The surface this antibody covered, on a DUF3139 domain-containing protein from an unclassified Exiguobacterium, ran from a helical patch across neighbouring strands to a loop rich in charged residues. Every structure and outcome described here was computed, and none came from a binding measurement.

Target sequence: MKKRTFYTFTMLLVLTATVTGALTYKHSHYDEKQEFSKTIDTYLRESNYQQQILTREIMRDSKMGEYFAEVIFKDEPDNTYEIYEIGKGNFKVYGYKNGVEIINRNEAKYITYQE

Starting antibody Fv: VH: EVQLVQSGAEVKKPGASVKVSCKASGYDFTNYLLYWVRQAPGQGLEWIGEIFPEFGTTNFNEKFKSRATLTVDTSTSTAYLELSSLRSEDTAVYYCARVGLNIYWGQGTLVTVSS VL: DIQMTQSPSSLSASVGDRVTITCKASQNIKNYLAWFQQKPGKAPKGLIRSASTLESGVPSRFSGSGSGTDFTLTISSLQPEDFATYYCQQSYSNPPTFGQGTKVEIK

Co-folded model of the target and the binder:
């Protein structure tokens, strides 16, 4: 048996496993983002917010690994909202101004009830 | 970088229609509100309407509502303004603009309406 | 519709001057006001959003202030590249409306 044939076969197996692992990881994360995007868009439509959207972006919390939507509404251009799914069809909406959470609904009308 | 590249200048006769295109690049086209604004020669700016590409939702200035149509093609990241029943007072530079934390304008499209 | 009235309609100034442009809304628009710069033959360029927030890449000599109905754009030390027409725009109520513009010219 030739050592070169053994190394070639072994390197092909490692390369194939590495490539397969990378493609599976990439595909899985793409699908998760798209599924979350559909969920958030359904929430926005059912809440009748779609006419008020200035920007909408799907983000991932690097520490927690969960997706959220970052939304700016036309009638509150200084406020940034973060929308999380906290259960099946249940959403928590946080409002921020200059990185500081807003808890007063008079200042951030799109936030969900806190408590 | 964010870029909005508009179609070239057009010359039309009264009663015709015009369709102006706005091709976006450098950002996720579906995440941002788009304005259409015009400017007659030597005059100020006039808002025509807006479209949010992800939902296709539109709002119009009542002045244009019966004659203006806003559409998008998300596969090409392109927005369209169609203005029908043209008159001489529709002669203007037509702009698209991506609205957000920063606003980015297309280069403008001159539409000239003359007999 | 909310009317936006700018003052003055035009002004002449020298390089280094402090320039102040005002914009008055016909009703309370909170801080939902933007300022734009437009040079001849060019598209408008965003300067200020939300009455006082500088857009990215805009020089710090530009500043905005005000809320409610009265707003001000200030250029602390006018530069040669600042000769342009300036517009305010409200986004509080549809349709968004623009001021008639203020032309800043070299004296």
């Amino acid at each position: 048996m030739k050592k070169r044939t053994f190394y070639t076969f072994t390197m092909l197996l490692v390369l194939t496993a590495t490539v397969t692992g990378a493609l599976t990881y990439k595909h899985s994360h793409y699908d998760e983002k798209q599924e979350f995007s559909k969920t958030i868009d359904t929430y926005l439509r059912e809440s009748n917010y779609q006419q008020q959207i200035l920007t909408r972006e799907i983000m991932r919390d690097s520490k927690m690994g969960e997706y959220f939507a970052e939304v700016i509404f036309k009638d509150e251009p200084d406020n940034t909202y973060e929308i999380y799914e906290i259960g099946k069809g249940n959403f928590k909406v946080y409002g921020y101004k200059n990185g500081v959470e807003i808890i007063n609904r008079n200042e951030a009308k799109y936030i969900t009830y806190q408590e | 970088e964010v870029q909005l590249v508009q179609s070239g200048a057009e010359v039309k006769k009264p009663g015709a229609s015009v369709k102006v295109s706005c091709k976006a690049s450098g950002y996720d086209f579906t995440n941002y509100l788009l304005y259409w604004v015009r400017q007659a020669p030597g005059q100020g700016l006039e808002w025509i309407g807006e479209i949010f590409p992800e939902f296709g939702t539109t709002n119009f200035n009542e002045k244009f509502k019966s004659r203006a149509t806003l559409t998008v093609d998300t596969s090409t990241s392109t927005a369209y303004l169609e203005l029908s029943s043209l008159r001489s007072e529709d002669t203007a530079v037509y702009y698209c603009a991506r609205v957000g934390l920063n606003i980015y304008w297309g280069q403008g499209t001159l539409v000239t309406v003359s007999s | 519709d909310i009317q936006m009235t700018q003052s003055p309609s035009s002004l002449s100034a020298s390089v280094g001057d402090r320039v102040t442009i005002t914009c008055k809304a016909s009703q309370n628009i909170k801080n939902y006001l933007a300022w734009f710069q437009q040079k001849p033959g060019k598209a408008p360029k965003g300067l200020i959003r939300s009455a006082s927030t500088l857009e990215s890449g805009v020089p710090s000599r530009f500043s905005g202030s005000g809320s409610g109905t009265d707003f001000t754009l200030t250029i602390s030390s006018l530069q040669p590249e600042d000769f342009a027409t300036y517009y305010c725009q409200q986004s509080y109520s549809n349709p968004p409306t623009f001021g008639q513009g203020t032309k800043v010219e070299i004296k």

Antibody residues are marked HC (heavy chain) or LC (light chain), and unmarked residues belong to the target. Numbering is sequential along each chain.

## Design 1: HC F55I/LC Y32F

HC F55, in CDR-H2, lay against D41, L44, R45, Q50 and I53. LC Y32 touched D75 and P77 and hydrogen-bonded to the D75 backbone. Predicted affinity after HC F55I/LC Y32F turned out far lower than at the start, and no reliable binding pose emerged. Losing the HC ring, the LC hydroxyl or both could have been responsible.

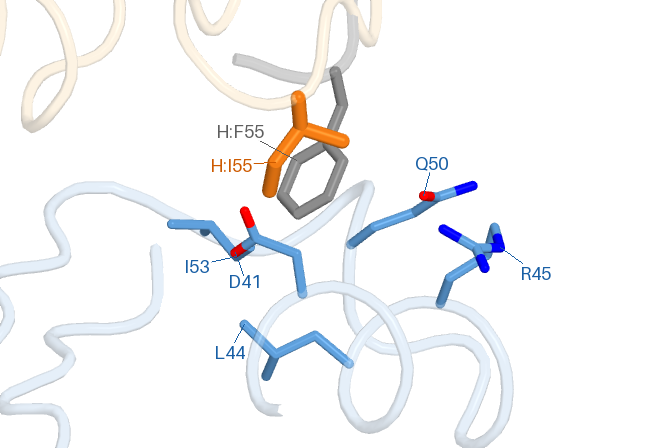
HC F55I beside D41, L44, R45, Q50 and I53, with the old side chain gray, the new one orange and target residues blue. Throughout, dashed lines are the polar contacts of just the one model drawn; the text follows the consensus of the predictions, so the two can differ.

## Design 2: HC E54R/F55D

HC E54 rested on R56, close to the like charge of D41, while HC F55 covered the helical patch. The HC E54R/F55D variant was predicted to perform far worse than the starting design and could not be placed confidently. Aspartate may have been repelled by D41, though the two substitutions were not separated here.

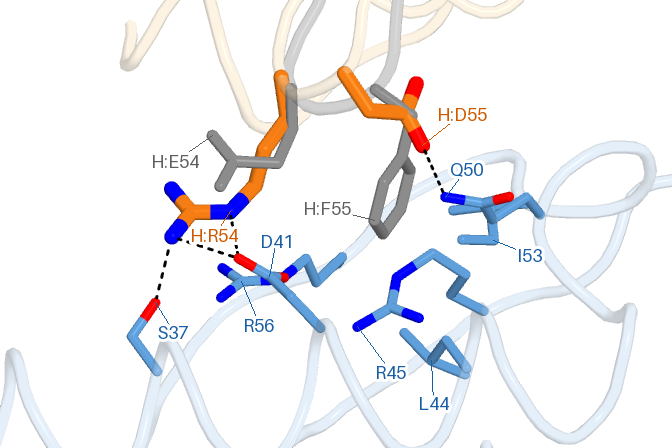
HC E54R/F55D with S37, D41, L44, R45 and R56.

## Design 3: HC F55N

HC F55N alone exchanged the ring on the helical patch for a small amide. In silico, it lowered affinity sharply and left no convincing pose. This isolated the position and suggested that it needed hydrophobic bulk against L44, I53 and their neighbours. The starting design remained the best so far.

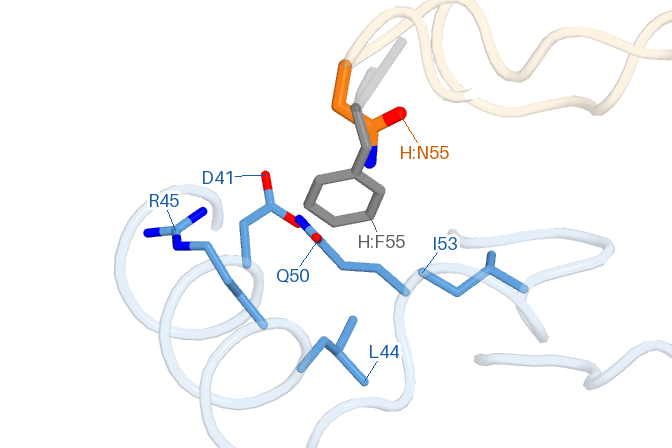
HC F55N among D41, L44, R45, Q50 and I53.

## Design 4: HC L101R

HC L101, in CDR-H3, only grazed I72. Computed affinity after HC L101R turned out higher, and the substitution was carried forward. The arginine lay against I72 and formed a salt bridge with E70. A polar tip probably suited this partly charged surface better than leucine did.

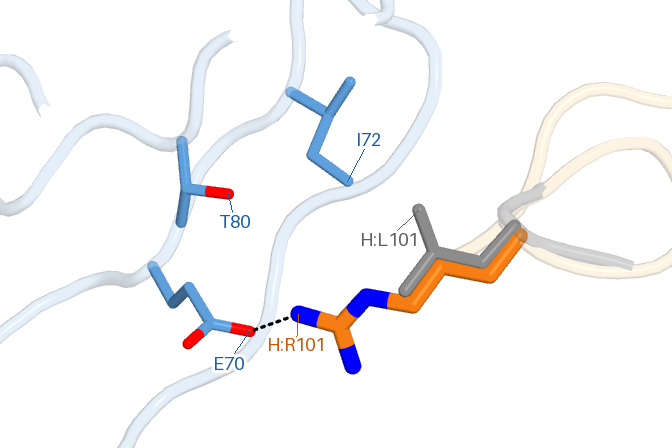
HC L101R near E70, I72 and T80.

## Design 5: HC F55L/LC N31D

HC F55L/LC N31D replaced the ring on the helical patch and an asparagine that hydrogen-bonded to D78. The variant was predicted to perform about on par with the best design so far and was not kept.

HC L55 still touched D41, R45 and Q50 and made a backbone hydrogen bond to R45, while HC F52 gained contact with T55. LC D31 sat near the like charge of D78. Leucine seemed a workable hydrophobic substitute, although opposing effects may have cancelled.

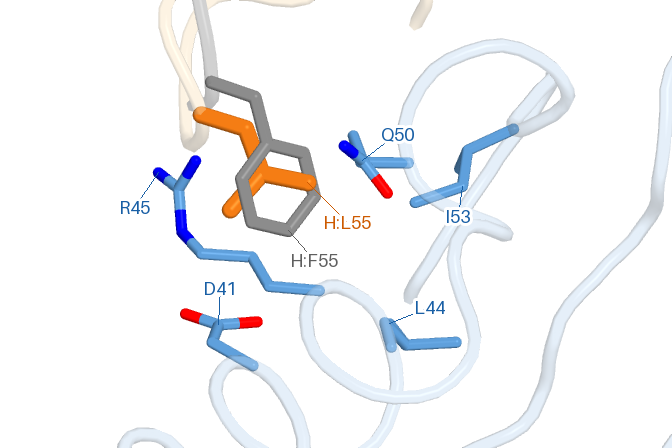
HC F55L with D41, L44, R45, Q50 and I53.

## Design 6: HC R101N

HC R101 bridged to E70 and leaned on I72. In silico, HC R101N left affinity about the same, so arginine stayed. The asparagine merely brushed I72 and had no salt bridge. The earlier gain may therefore have owed more to replacing leucine with something polar than to pairing with E70.

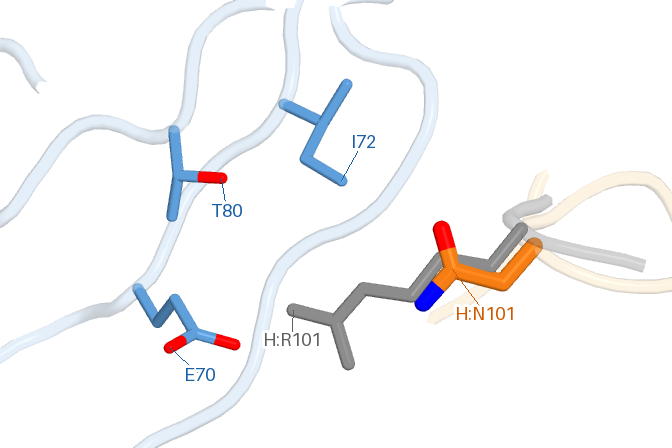
HC R101N near E70, I72 and T80.

## Design 7: HC L33F

HC L33, in CDR-H1, nestled against L54 and K74 and shared a backbone-to-backbone hydrogen bond with L54. Predicted affinity after HC L33F turned out far lower, with no dependable pose. Backbone pairing holds two chains at a fixed distance, so there was probably too little room for the larger ring.

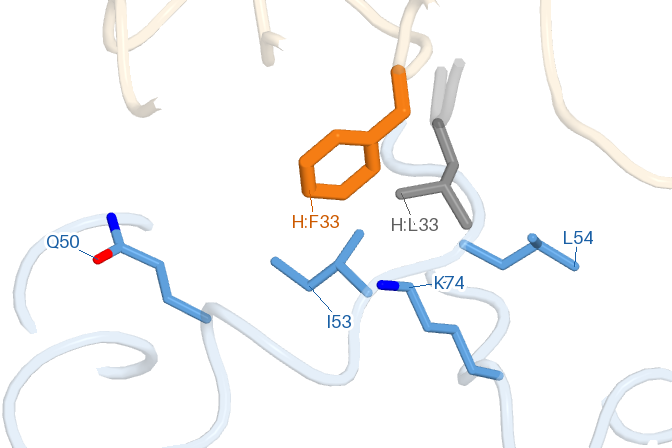
HC L33F beside Q50, I53, L54 and K74.

## Design 8: HC L33F/R101L

HC L33F/R101L repeated the substitution beside L54 and K74 and removed the arginine contacting E70 and I72. This variant was modelled as performing far worse than the best design so far, and its placement was uncertain. HC L33F had done as much alone, so it was likely sufficient here.

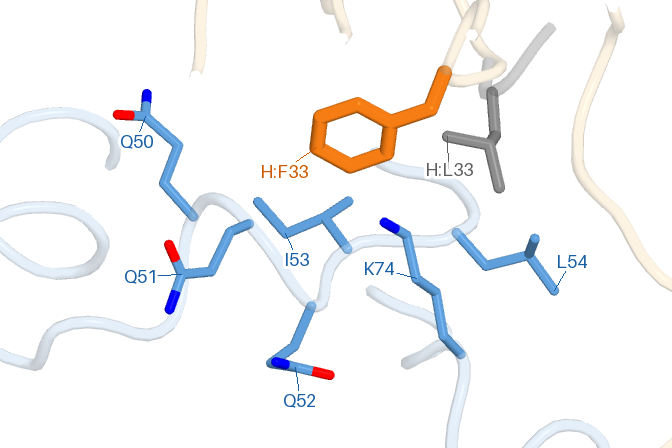
HC L33F with the Q50 to L54 stretch and K74.

## Design 9: HC E50F/LC N31R

HC E50 formed a salt bridge with K74, and LC N31 hydrogen-bonded to D78. In silico, HC E50F/LC N31R reduced affinity greatly and gave no reliable complex. Replacing the lysine's charge partner with a bulky ring was a plausible cause, but the LC arginine could also have contributed.

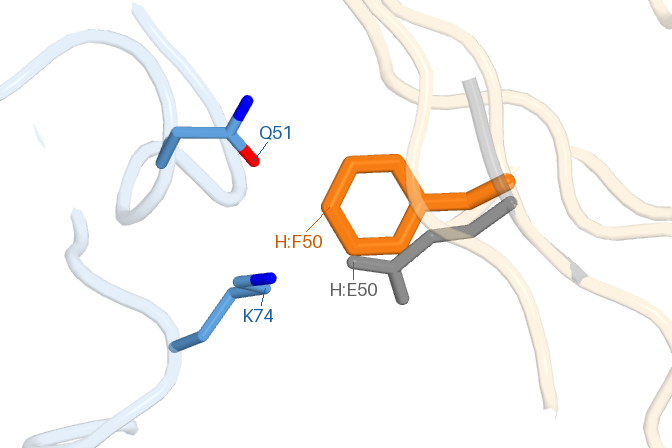
HC E50F near Q51 and K74, with the variant laid onto the earlier design's pose.

## Design 10: HC N31E/E54H

HC N31 held R56 through several hydrogen bonds. HC E54 by now had a salt bridge with R56 but also pressed against the acidic D41. Computed affinity after HC N31E/E54H turned out higher, and both substitutions were kept.

HC E31 retained the backbone pairing with R56 and added a salt bridge to it, while HC H54 hydrogen-bonded to D41. HC Y32 gained a hydrogen bond to E57, though HC F55 lost touch with R45 and HC T57 with Q50. Together, the substitutions probably relieved repulsion at D41 while leaving R56 an acidic partner.

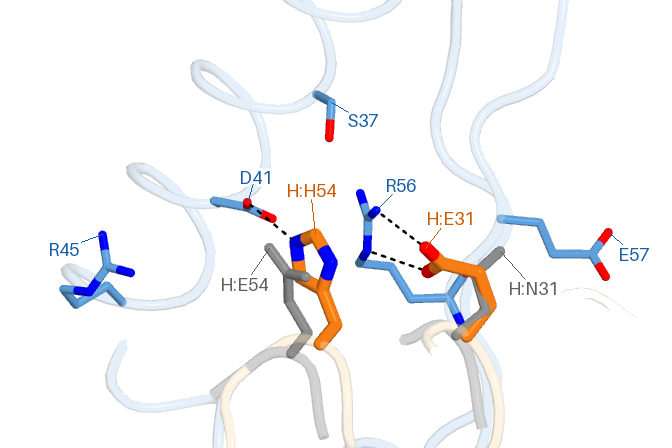
HC N31E/E54H with S37, D41, R45, R56 and E57.

## Design 11: HC H54R/T57V

HC H54 contacted D41 and R56, and HC T57 touched Q51. The HC H54R/T57V variant was predicted to outperform the best design so far, and took its place.

HC R54 formed a salt bridge with D41 and a hydrogen bond to S37, despite lying near the positive R56. HC V57 reached both Q50 and Q51. HC F55 regained R45, while HC F52 lost T55 and R56. Charge pairing, added packing or both may have supplied the gain. Arginine's acceptance here also pointed to HC F55D as the likelier problem in design 2.

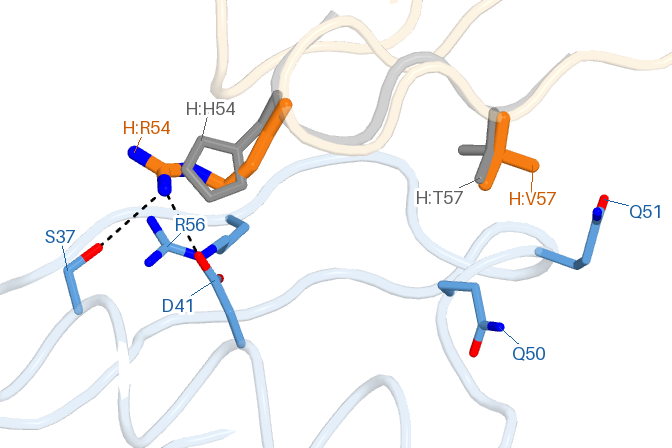
HC H54R/T57V with S37, D41, Q50, Q51 and R56.

## Design 12: HC Y32S/R101M

HC Y32 lay on T55 and hydrogen-bonded to E57. HC R101 touched I72 and now bonded to T80 rather than E70. In silico, HC Y32S/R101M lowered affinity. The serine only skimmed L54 and T55, and the methionine hardly reached I72. Each gave up packing and a hydrogen bond, so either could explain the decline.

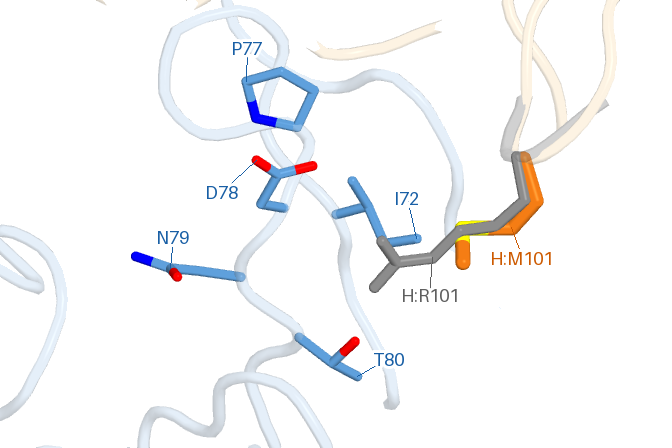
HC R101M near I72, P77, D78 and T80.

## Design 13: HC Y32R/V57Q

HC Y32 engaged T55 and E57, and HC V57 rested on Q50 and Q51. Predicted affinity after HC Y32R/V57Q turned out lower. The glutamine kept both contacts, whereas the arginine stayed on T55 but made no bond to E57, despite its opposite charge. That loss was a possible cause, though a cost from the glutamine could not be excluded.

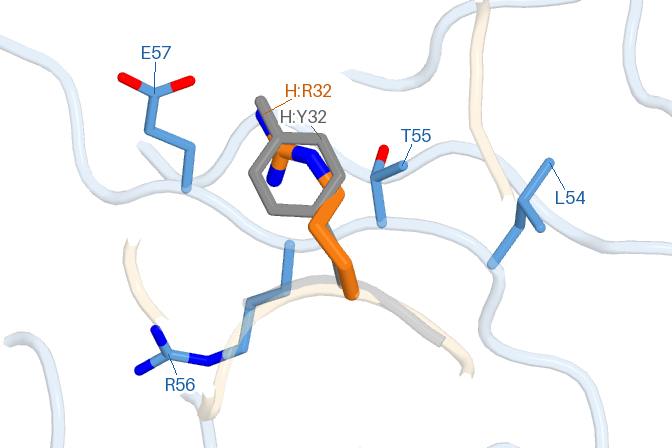
HC Y32R beside L54, T55, R56 and E57.

## Design 14: HC E50W/G100L

HC E50 paired with K74, and HC G100 sat just within reach of L54 and T55. The HC E50W/G100L variant was predicted to fare far worse than the best design so far, with no trustworthy pose. As in design 9, an aromatic residue had replaced the partner of K74. The leucine may also have crowded the strand or restricted CDR-H3.

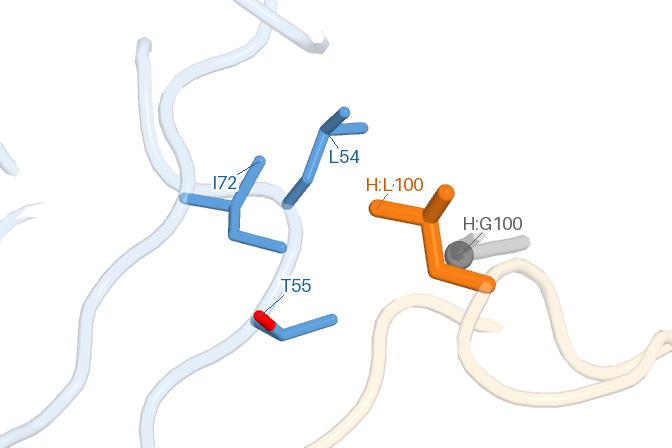
HC G100L near L54, T55 and I72.

## Design 15: HC F52I/LC N31Y

HC F52 leaned on I53, and LC N31 bonded to D78. In silico, HC F52I/LC N31Y cut affinity steeply, leaving the binding mode unresolved. Branched isoleucine may have fitted poorly where a flat ring had been, or tyrosine may have been too large beside the target loop.

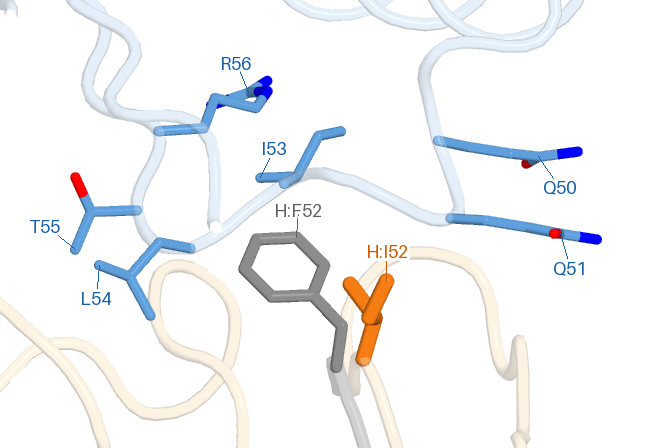
HC F52I with I53, L54, T55 and R56.

## Design 16: HC E31N/LC Y92F

HC E31 had a salt bridge and backbone pairing with R56, while LC Y92 had no lasting target contact. Computed affinity after HC E31N/LC Y92F turned out higher, and both were carried forward.

The restored asparagine recovered its hydrogen bonds to R56 and also touched E57. LC F92 still made no stable contact, so the contacts could not explain any contribution from it. One possibility was that an acid at HC position 31 had become less useful once HC R54 was in place.

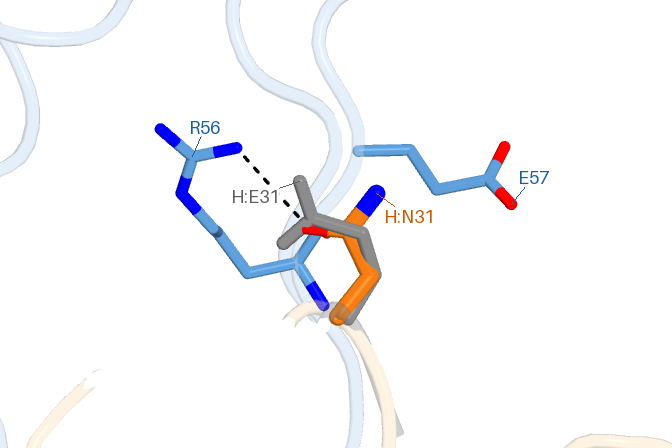
HC E31N beside R56 and E57.

## Design 17: HC R54W

HC R54 bonded to S37 and formed a salt bridge with D41. The HC R54W variant was predicted to perform worse than the best design so far.

Tryptophan touched D41 and R56 and hydrogen-bonded to D41, but lacked a complementary charge. HC F52 and HC F55 gained packing on the strand, while HC F55 lost R45, and HC N31 and HC Y32 lost hydrogen bonds to R56 and E57, respectively. The new packing apparently did not repay those losses.

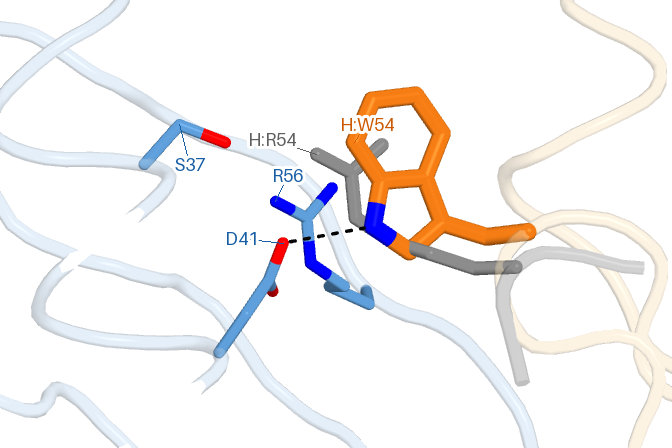
HC R54W with S37, D41 and R56.

## Design 18: HC N31H/LC R49H

HC N31 contacted R56 and E57, and the framework residue LC R49 formed a salt bridge with D78. In silico, HC N31H/LC R49H lowered affinity by a large margin. HC H31 reproduced the asparagine's contacts, but LC H49 no longer engaged the target consistently. The missing salt bridge was the likelier cause, although it was not tested alone.

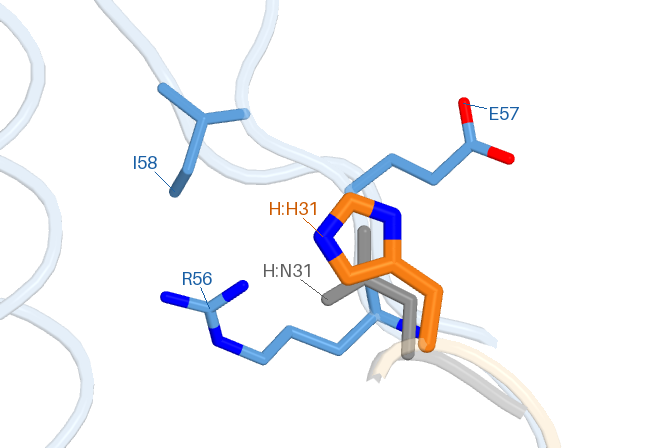
HC N31H beside R56, E57 and I58.

## The final design and what the target wants

Design 16 was the best overall. It carried HC E54R/T57V/L101R and LC Y92F, had a confidently modelled interface, and was predicted to bind far better than the start.

Final sequences: VH: EVQLVQSGAEVKKPGASVKVSCKASGYDFTNYLLYWVRQAPGQGLEWIGEIFPRFGVTNFNEKFKSRATLTVDTSTSTAYLELSSLRSEDTAVYYCARVGRNIYWGQGTLVTVSS VL: DIQMTQSPSSLSASVGDRVTITCKASQNIKNYLAWFQQKPGKAPKGLIRSASTLESGVPSRFSGSGSGTDFTLTISSLQPEDFATYYCQQSFSNPPTFGQGTKVEIK

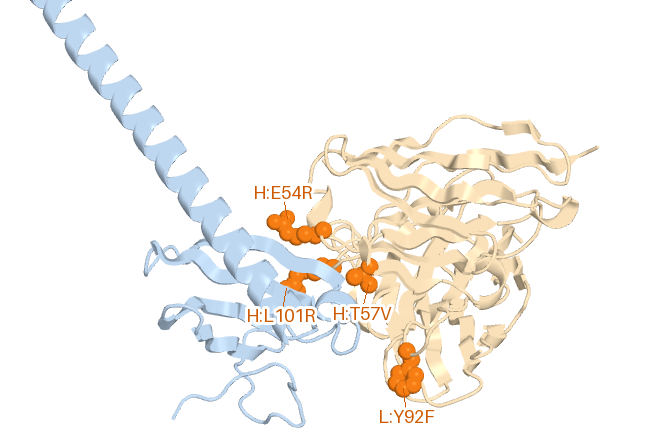
The whole final complex, with the target pale blue, the antibody pale orange and side chains that differ from the start as orange spheres.

Along the target strand, the predictions favored backbone pairing from HC L33 to L54 and from HC N31 to R56, with HC Y32 reaching T55 and E57. On the helical patch, they favored arginine at HC position 54 facing D41 and a substantial hydrophobic side chain at HC position 55, either phenylalanine or perhaps leucine. HC F52 and HC V57 supplied the flanking contacts. At HC position 101, arginine and asparagine did about equally well, suggesting that polarity mattered more than charge.

Around the charged loop, the favored designs kept HC E50 opposite K74 and LC R49 opposite D78, although that evidence came from paired substitutions. The clearest things to avoid, according to the predictions, were phenylalanine at HC position 33, a small polar residue at HC position 55 and tryptophan in place of HC R54. Replacing HC E50 with an aromatic ring also looked risky.